A binder for this site on holo-[acyl-carrier-protein] synthase from Betaproteobacteria must negotiate a chemically mixed, largely helical surface, where tryptophans and leucines lie among arginines, acidic residues and exposed backbone groups. The binder considered here is a nanobody (VHH). All structures and outcomes below are computational predictions, not experimental measurements.

Target: MIVGIGVDVIAVARIERVWWRSGQRFARHILSDEELAQFLGQNNPARWLAKRWAAKEAFAKAVGTGMRAPLKWHAITVGHDAHGRPVLGFSPMVRAWLHRRGVAECHLSITDERELACAFVVLEAGEEPVHVA

Starting nanobody: QVQLQESGGGLVQPGGSLTLSCAASGYTEDIDLMGWFRQAPGKENEGVAAILLDDDRTTYADSVKGRFTISRDNAKDTVYLRMNSLKPEDTAIYYCASIFRDREKPKPKQYWGQGTQVTVSS

Modelled complex:
């Protein structure tokens, strides 16, 4: 059962201006430790950051609380599976919080085109208990 | 011209240790952050560790946490990666990477070294 959806679109140039102005202070605000470690190997920092921004905003919209405690930008990780598809990861605190809210799975899709990054998140509940007739 | 020079790679047995170093030279800007990423044959770049040079905060990929330690020289031109408990899956080319900022020119500049090979094989 779908229990939330969210989408976000962000101009890469907006992220680029913040990245140019603030440098690692901006990056450490929005990136988890794992993502910060990955960041140095990226050819296009602004685009890479924009995709993570869009993913985390889309997630916050899907949950419906916005980016408020216990949600923090750096408590959410955008990683990739063995096929290179983006996946969401969470700190232990956020993972437990999502479980208490009935969220069993989080699905993520990210795309970028020229000057935009877009992300889409779907949240699913676990299967409903089967009512034994 | 900015130059990052890695050294310290080599062949080591599983369970062994190596320390990589990266010396930065030829820069006129402030270093914002430095660190390491690696590339194994047929795989994408994997970030390994980074150090933020304003407060020396360190970060690590989950795959190396507890085994690897990033640090820097007091002279602040060199960062190190101490790698303990090495595994065959750590075999890769390790690249030093850095980002420089000039407060008078807002665009950060990003540089990578040529890489140093680490091979973990029994």
């Amino acid at each position: 059962m779908i229990v939330g959806i969210g989408v976000d679109v962000i101009a890469v140039a907006r992220i680029e201006r913040v990245w140019w102005r603030s440098g690692q202070r901006f990056a450490r605000h929005i990136l988890s430790d794992e993502e910060l470690a990955q960041f140095l190997g990226q050819n296009n920092p602004a685009r890479w950051l924009a995709k993570r921004w869009a993913a985390k905003e889309a997630f916050a919209k899907a949950v419906g609380t916005g980016m408020r405690a216990p949600l923090k930008w750096h408590a959410i990780t955008v990683g990739h599976d063995a096929h290179g598809r983006p996946v969401l990861g969470f700190s232990p605190m956020v993972r437990a919080w999502l479980h208490r809210r009935g969220v069993a799975e989080c699905h993520l899709s990210i795309t970028d085109e020229r000057e935009l990054a877009c992300a889409f998140v779907v949240l699913e509940a676990g299967e409903e208990p089967v009512h034994v007739a | 011209q900015v130059q990052l020079q890695e050294s310290g790679g080599g062949l080591v047995q599983p369970g062994g240790s190596l320390t990589l170093s990266c010396a930065a030279s030829g820069y006129t800007e402030d270093i914002d952050l430095m660190g390491w990423f690696r590339q194994a044959p047929g795989k994408e770049n994997e970030g390994v560790a980074a150090i933020l040079l304003d407060d020396d905060r360190t970060t690590y990929a989950d795959s190396v946490k507890g085994r690897f330690t990033i640090s820097r020289d007091n002279a602040k031109d060199t960062v190190y990666l101490r790698m303990n408990s090495l595994k065959p899956e750590d075999t890769a080319i390790y690249y030093c990477a850095s980002i420089f900022r000039d407060r008078e020119k807002p665009k950060p500049k990003q540089y990578w070294g040529q890489g140093t090979q680490v091979t973990v094989s029994s």

Numbering is sequential along each chain and follows no antibody scheme. Substitutions are always in the binder. Each variant is built on, and compared with, the best design so far, called the incumbent.

Arg101Phe replaces a CDR3 arginine that hydrogen-bonds to the backbone of target Trp20 and Arg21. The resulting nanobody is predicted to bind far more loosely than the incumbent, which is still the starting design. No reliable complex emerges. A phenyl ring cannot donate hydrogen bonds to backbone carbonyls, which may explain the loss.

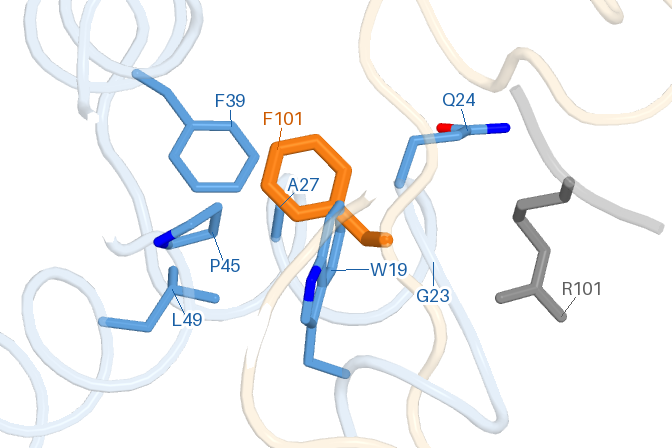
Arg101Phe, overlaid on the earlier pose near target Trp19, Gln24 and Phe39, with the old side chain gray, the new one orange and target residues blue. Each close-up shows one of several predicted models, with close polar atoms joined by dashes; only those that persist from model to model count as bonds in the text.

Leu33Lys alters a CDR1 leucine that rests against target Gln24 and Leu40. Predicted binding drops sharply, and the variant cannot be placed on the target with confidence. The likely cost is that of burying a charge in a partly nonpolar contact.

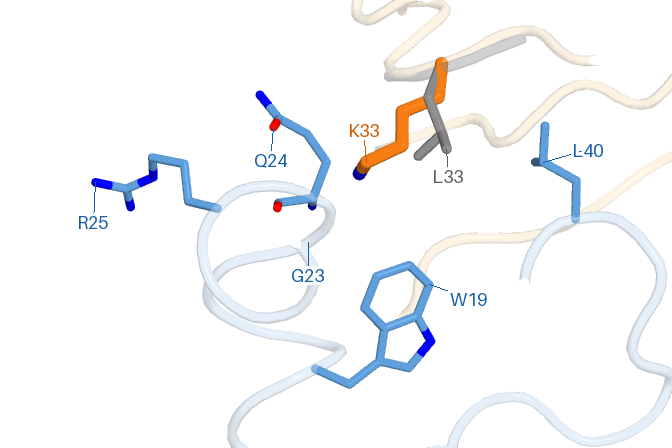
Leu33Lys, overlaid on the earlier pose near target Trp19, Gln24 and Leu40.

Asp32Trp and Leu33Phe together change that leucine and the adjacent aspartate, which touches target Gln24 and hydrogen-bonds to its backbone. The predicted outcome is a loss of affinity. Trp32 lies against target Trp19, Gly23 and Gln24, while Phe33 reaches Trp19, Gln24, Leu36, Phe39 and Leu40. However, the aspartate's hydrogen bond disappears, as do those from binder Asn45 and Trp112 to the backbone of target Gly41 and Leu40. The added bulk may unseat these polar contacts, although neither substitution can be blamed individually.

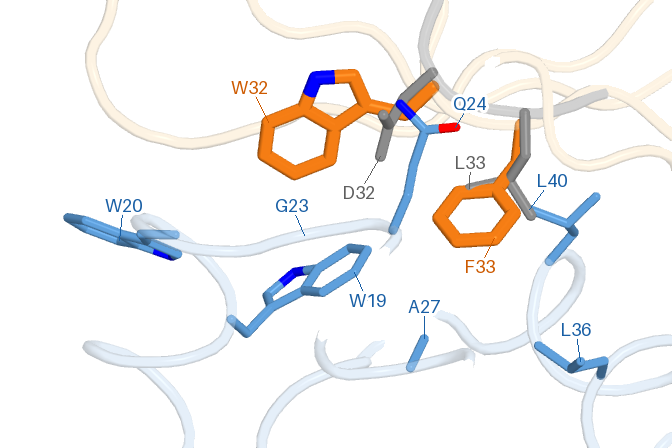
Asp32Trp and Leu33Phe with target Trp19, Gln24, Leu36 and Leu40.

Pro108Gln replaces a CDR3 proline lying against target Trp19 and Trp20. With this change, recognition of the target is expected to deteriorate greatly. The modelling settles on no dependable arrangement, possibly because a polar amide is a poor partner for this aromatic patch.

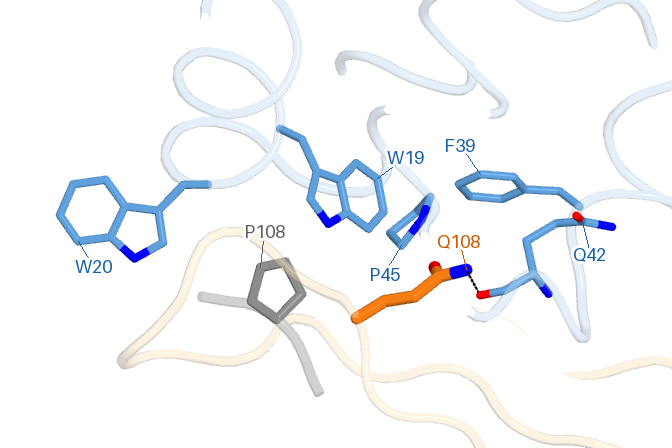
Pro108Gln with target Trp19, Trp20, Phe39 and Pro45.

Gly35Lys and Arg101Lys combine a change at a CDR1 glycine that grazes target Leu40 with one at the arginine bonded to the backbone of target Trp20 and Arg21. The variant looks, by prediction, like a much worse binder than the incumbent, and its placement is uncertain. Lysine may crowd position 35, or fail to reproduce arginine's hydrogen-bonding geometry at 101; the two effects cannot be separated.

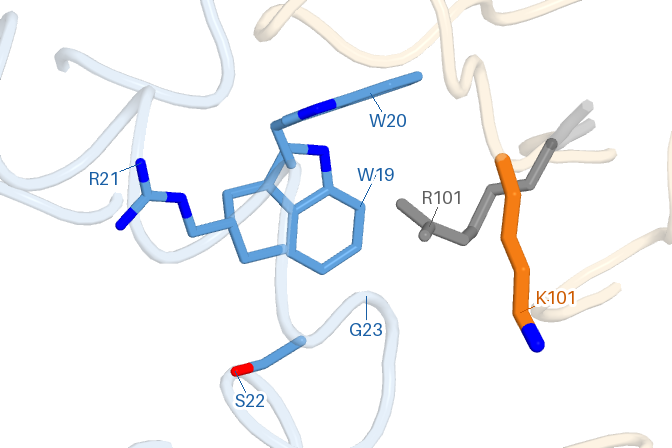
Arg101Lys with target Trp19, Trp20 and Arg21.

Arg57Asp and Ala97Leu are evaluated together. The CDR2 arginine forms a salt bridge with target Asp33 but also lies near the like-charged Arg28, and the CDR3 alanine contacts target Leu40. This nanobody is predicted to be a far looser binder than the incumbent, with no credible binding geometry. Repulsion between the new aspartate and target Asp33, crowding at Leu40, or both could be responsible.

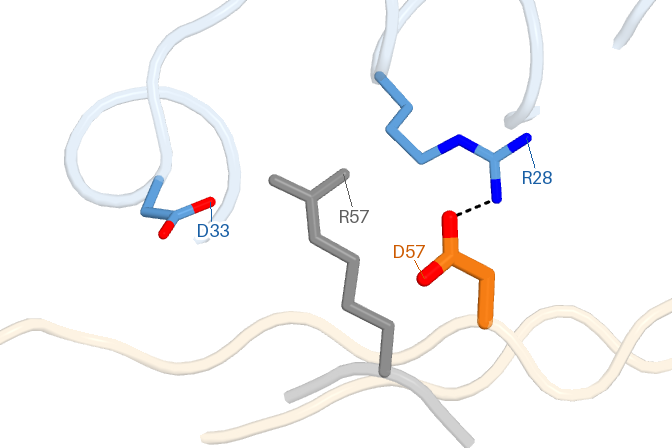
Arg57Asp with target Arg28 and Asp33.

Gly35Val changes only the glycine at the edge of target Leu40. Computed binding drops steeply, and again no trustworthy complex is obtained. Since both variants with a side chain here fare badly, the position probably offers little room, whether against the target or within the nanobody itself.

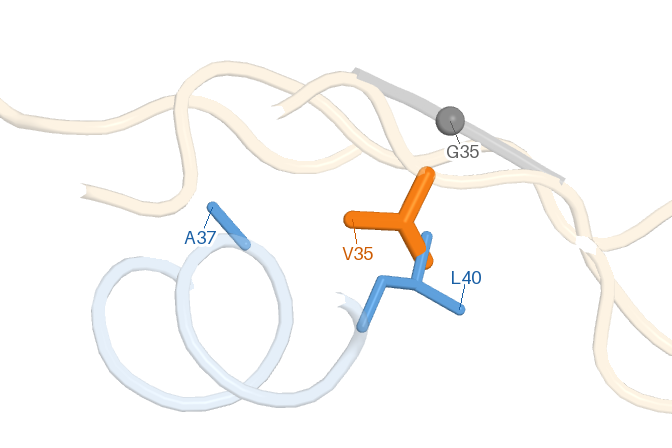
Gly35Val, overlaid on the earlier pose near target Ala37 and Leu40.

Pro108Leu returns to the proline beside target Trp19 and Trp20. The predicted outcome is a gain of affinity, and this variant becomes the incumbent. Leu108 keeps the Trp19 contact, reaches target Pro45 and Ala46, and hydrogen-bonds through its backbone to target Glu16. Binder Asp32 also gains hydrogen bonds with target Trp19 and Gln24, although some contacts lapse, including that of binder Lys107 with target Trp20. Given the result with the similarly sized glutamine, the benefit probably comes from nonpolar surface filling a hydrophobic recess.

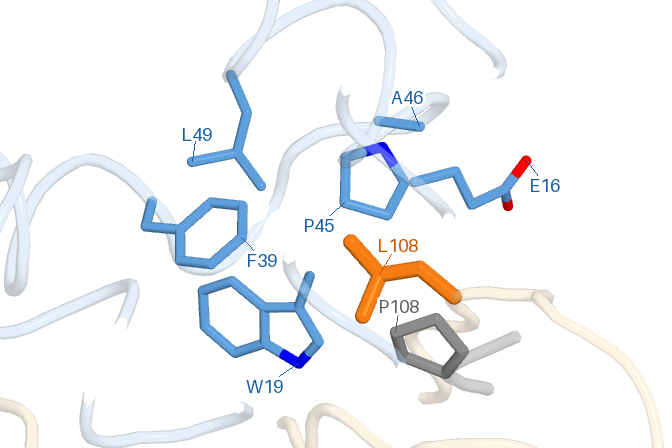
Pro108Leu, with the old binder overlaid on the new pose, near target Glu16, Trp19, Pro45 and Ala46.

Arg57Ala truncates the CDR2 arginine, which in the new incumbent remains close to target Arg28 but no longer bridges to Asp33. Recognition is expected to continue essentially unaltered, so the incumbent is retained. Ala57 only brushes Arg28, and binder Asp32 and Leu52 lose packing against target Gln24 and Leu36, respectively. Any relief of charge repulsion may be offset by these losses.

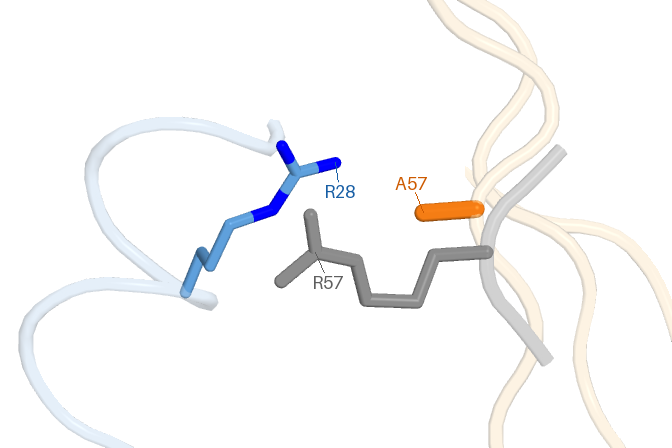
Arg57Ala with target Arg28.

Asp54Asn neutralizes a CDR2 aspartate that forms a salt bridge with target Arg28, leans on target Gln24 and hydrogen-bonds to it through the binder backbone. The variant looks neither better nor worse in the prediction and is not adopted. Both Gln24 interactions persist, while the salt bridge and some CDR3 packing are lost. The charge at position 54 therefore seems dispensable.

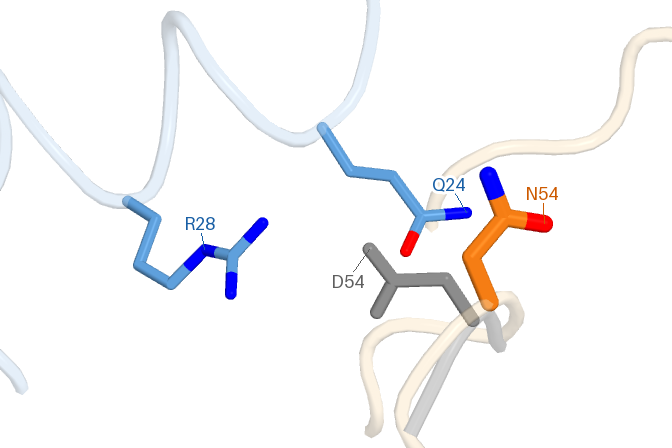
Asp54Asn with target Gln24 and Arg28.

Asp54Glu lengthens the same aspartate, the partner of target Gln24 and Arg28, while preserving its charge. The product is predicted to bind about as tightly as the incumbent, which stays in place. Glu54 keeps the Gln24 contacts and pairs with target Arg25 instead of Arg28, and binder Ala50 loses touch with target Leu40. The backbone hydrogen bond common to all three residues at 54 may matter more than the side chain.

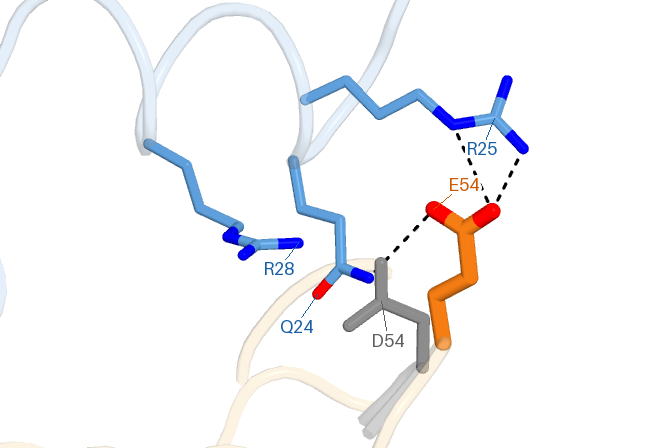
Asp54Glu with target Gln24, Arg25 and Arg28.

Asp102Leu changes a CDR3 residue whose backbone hydrogen-bonds to target Trp20. Predicted binding stays roughly level, and the substitution is set aside. Leu102 makes the same bond, as befits an interaction that needs no particular side chain. Binder Leu108 slips away from target Pro45 and Ala46 without evident penalty.

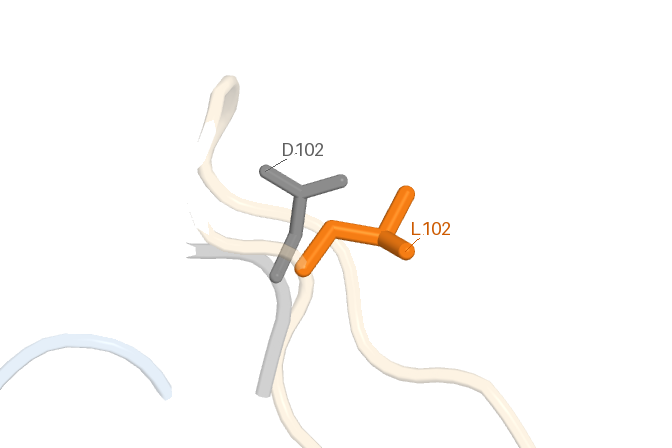
Asp102Leu, with no target residue near enough to be drawn.

Asp55Pro and Leu108Tyr replace the CDR2 aspartate salt-bridged to target Arg28 and the leucine that contacts target Glu16, Trp19, Pro45 and Ala46. The predicted outcome is a large loss of affinity, with no convincing complex. Proline removes a charge and constrains the loop, while tyrosine may be too large or too polar for the recess. Either could suffice.

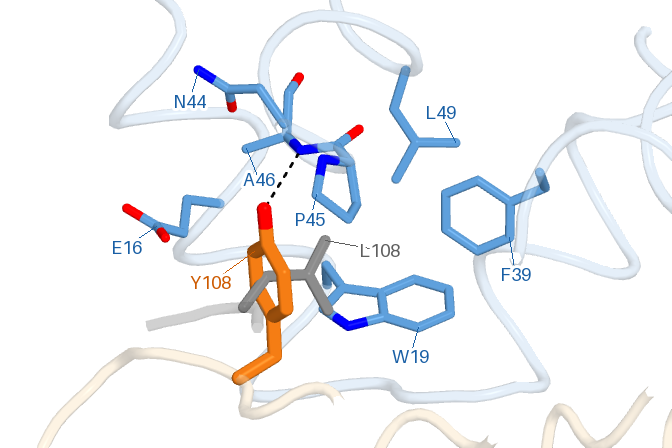
Leu108Tyr with target Trp19, Phe39, Pro45 and Ala46.

Arg103Ala shortens a CDR3 arginine in only marginal contact with target Trp20. Recognition is expected to remain much the same, and the incumbent stands. Ala103 is equally peripheral, suggesting that this side chain contributes little to the interface.

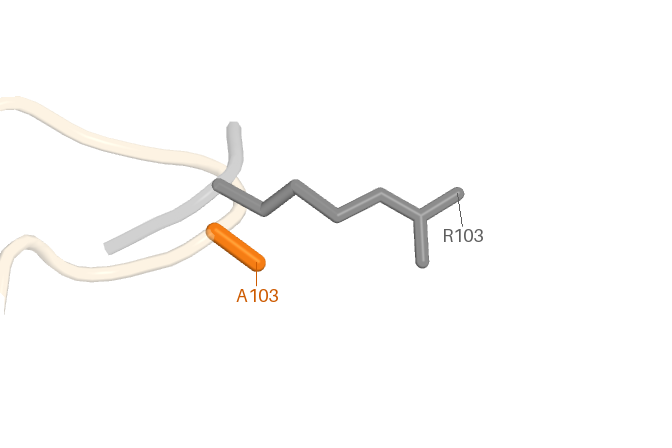
Arg103Ala, with no target residue near enough to be drawn.

Leu53Phe enlarges a CDR2 residue that engages target Gln24 through a hydrogen bond from its own backbone. The modelled variant looks no better and no worse than the incumbent and is not carried forward. The bond survives, binder Leu33 gains contact with target Trp19, and binder Gln110 loses a hydrogen bond to the backbone of target Gln42. The ring itself appears to find no partner.

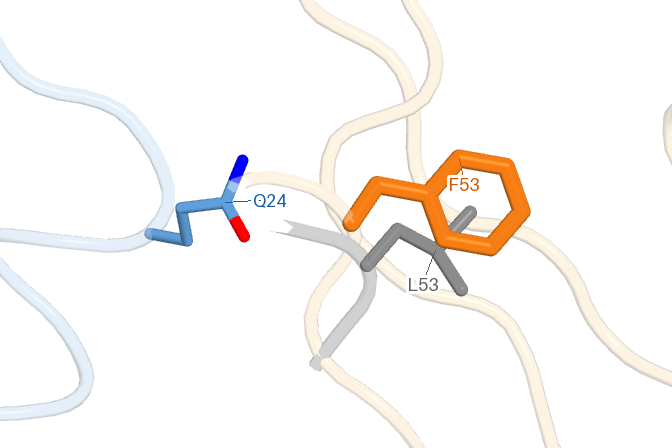
Leu53Phe with target Gln24.

Arg57Tyr and Thr59Ser alter the arginine near target Arg28 and a CDR2 threonine resting on target Asp33 and Leu36. The resulting nanobody is predicted to bind more tightly and becomes the incumbent. Tyr57 lies against target Arg28, Asp33 and Leu36 and hydrogen-bonds to Asp33. Ser59 preserves the threonine's contacts and adds a hydrogen bond to the backbone of target Ala37. Elsewhere, binder Asp32 bonds to the backbone of target Gln24, while Leu108 gives up its bond to target Glu16. Because alanine at 57 brings no gain, the new contacts are a likelier explanation than charge removal alone, but the credit belongs to the pair.

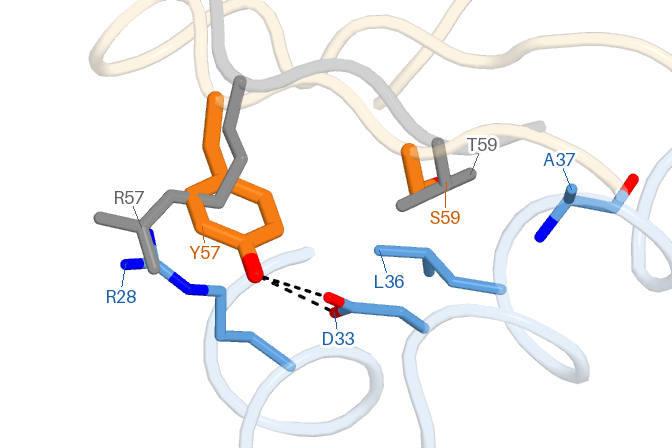
Arg57Tyr and Thr59Ser with target Arg28, Asp33, Leu36 and Ala37.

Asp32Glu extends the CDR1 aspartate, which now touches target Trp19 and Gly23 and hydrogen-bonds to target Gln24 through both its backbone and its side chain. Predicted binding rises, and the substitution is kept. Glu32 retains these interactions and adds a hydrogen bond to the Gln24 side chain. Binder Phe100 and Arg101 gain bonds to target Trp19 and the Trp20 backbone, respectively, while binder Leu33 loses contact with target Leu40. The extra methylene plausibly gives the carboxylate the reach to engage Gln24 more fully.

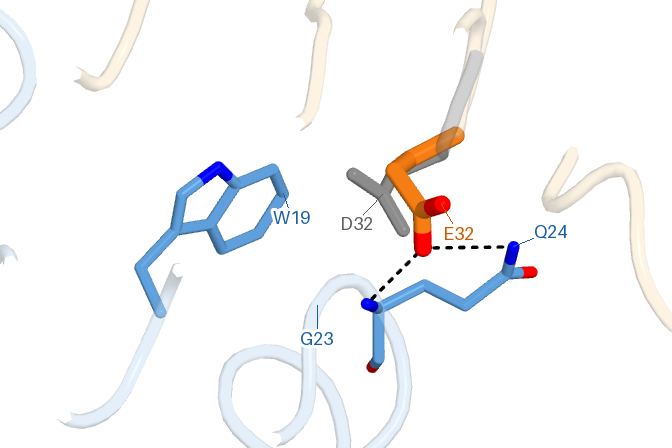
Asp32Glu with target Trp19, Gly23 and Gln24.

The best design overall thus carries Asp32Glu, Arg57Tyr, Thr59Ser and Pro108Leu. Its interface is modelled with confidence, and it is predicted to bind far better than the starting nanobody.

Final nanobody: QVQLQESGGGLVQPGGSLTLSCAASGYTEDIELMGWFRQAPGKENEGVAAILLDDDYTSYADSVKGRFTISRDNAKDTVYLRMNSLKPEDTAIYYCASIFRDREKPKLKQYWGQGTQVTVSS

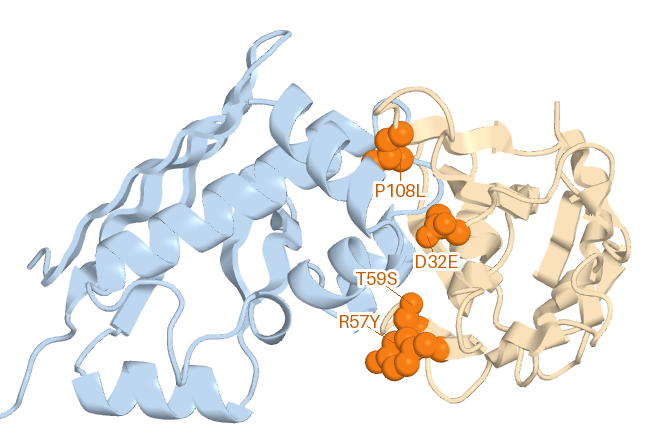
The final complex, with the target pale blue, the binder pale orange and side chains that differ from the start shown as orange spheres.

The predictions favor a binder that combines moderately sized nonpolar side chains with well-placed hydrogen bonds. Target Trp19, Phe39, Leu40, Pro45 and Ala46 form the hydrophobic part of the site, met by binder Leu33, Ile99 and Leu108, with leucine preferred over proline or glutamine at 108. On the polar side, the models favor glutamate at 32 for target Gln24, arginine at 101 for the backbone of target Trp20 and Arg21, and Tyr57 together with Ser59 for target Arg28, Asp33, Leu36 and Ala37. Binder Asp55 supplies a salt bridge to target Arg28, though its value is not tested alone. Positions 53, 54, 102 and 103 accept the substitutions tried, probably because they act mainly through the backbone or lie at the periphery.

The predictions argue against a positive charge at 33, a polar amide at 108, and replacing Gly35 or Arg101. They also disfavor, as pairs, large aromatics at 32 and 33, Asp57 with Leu97, and Pro55 with Tyr108. Added bulk appears useful only where there is room for it and the surrounding hydrogen-bond network largely survives.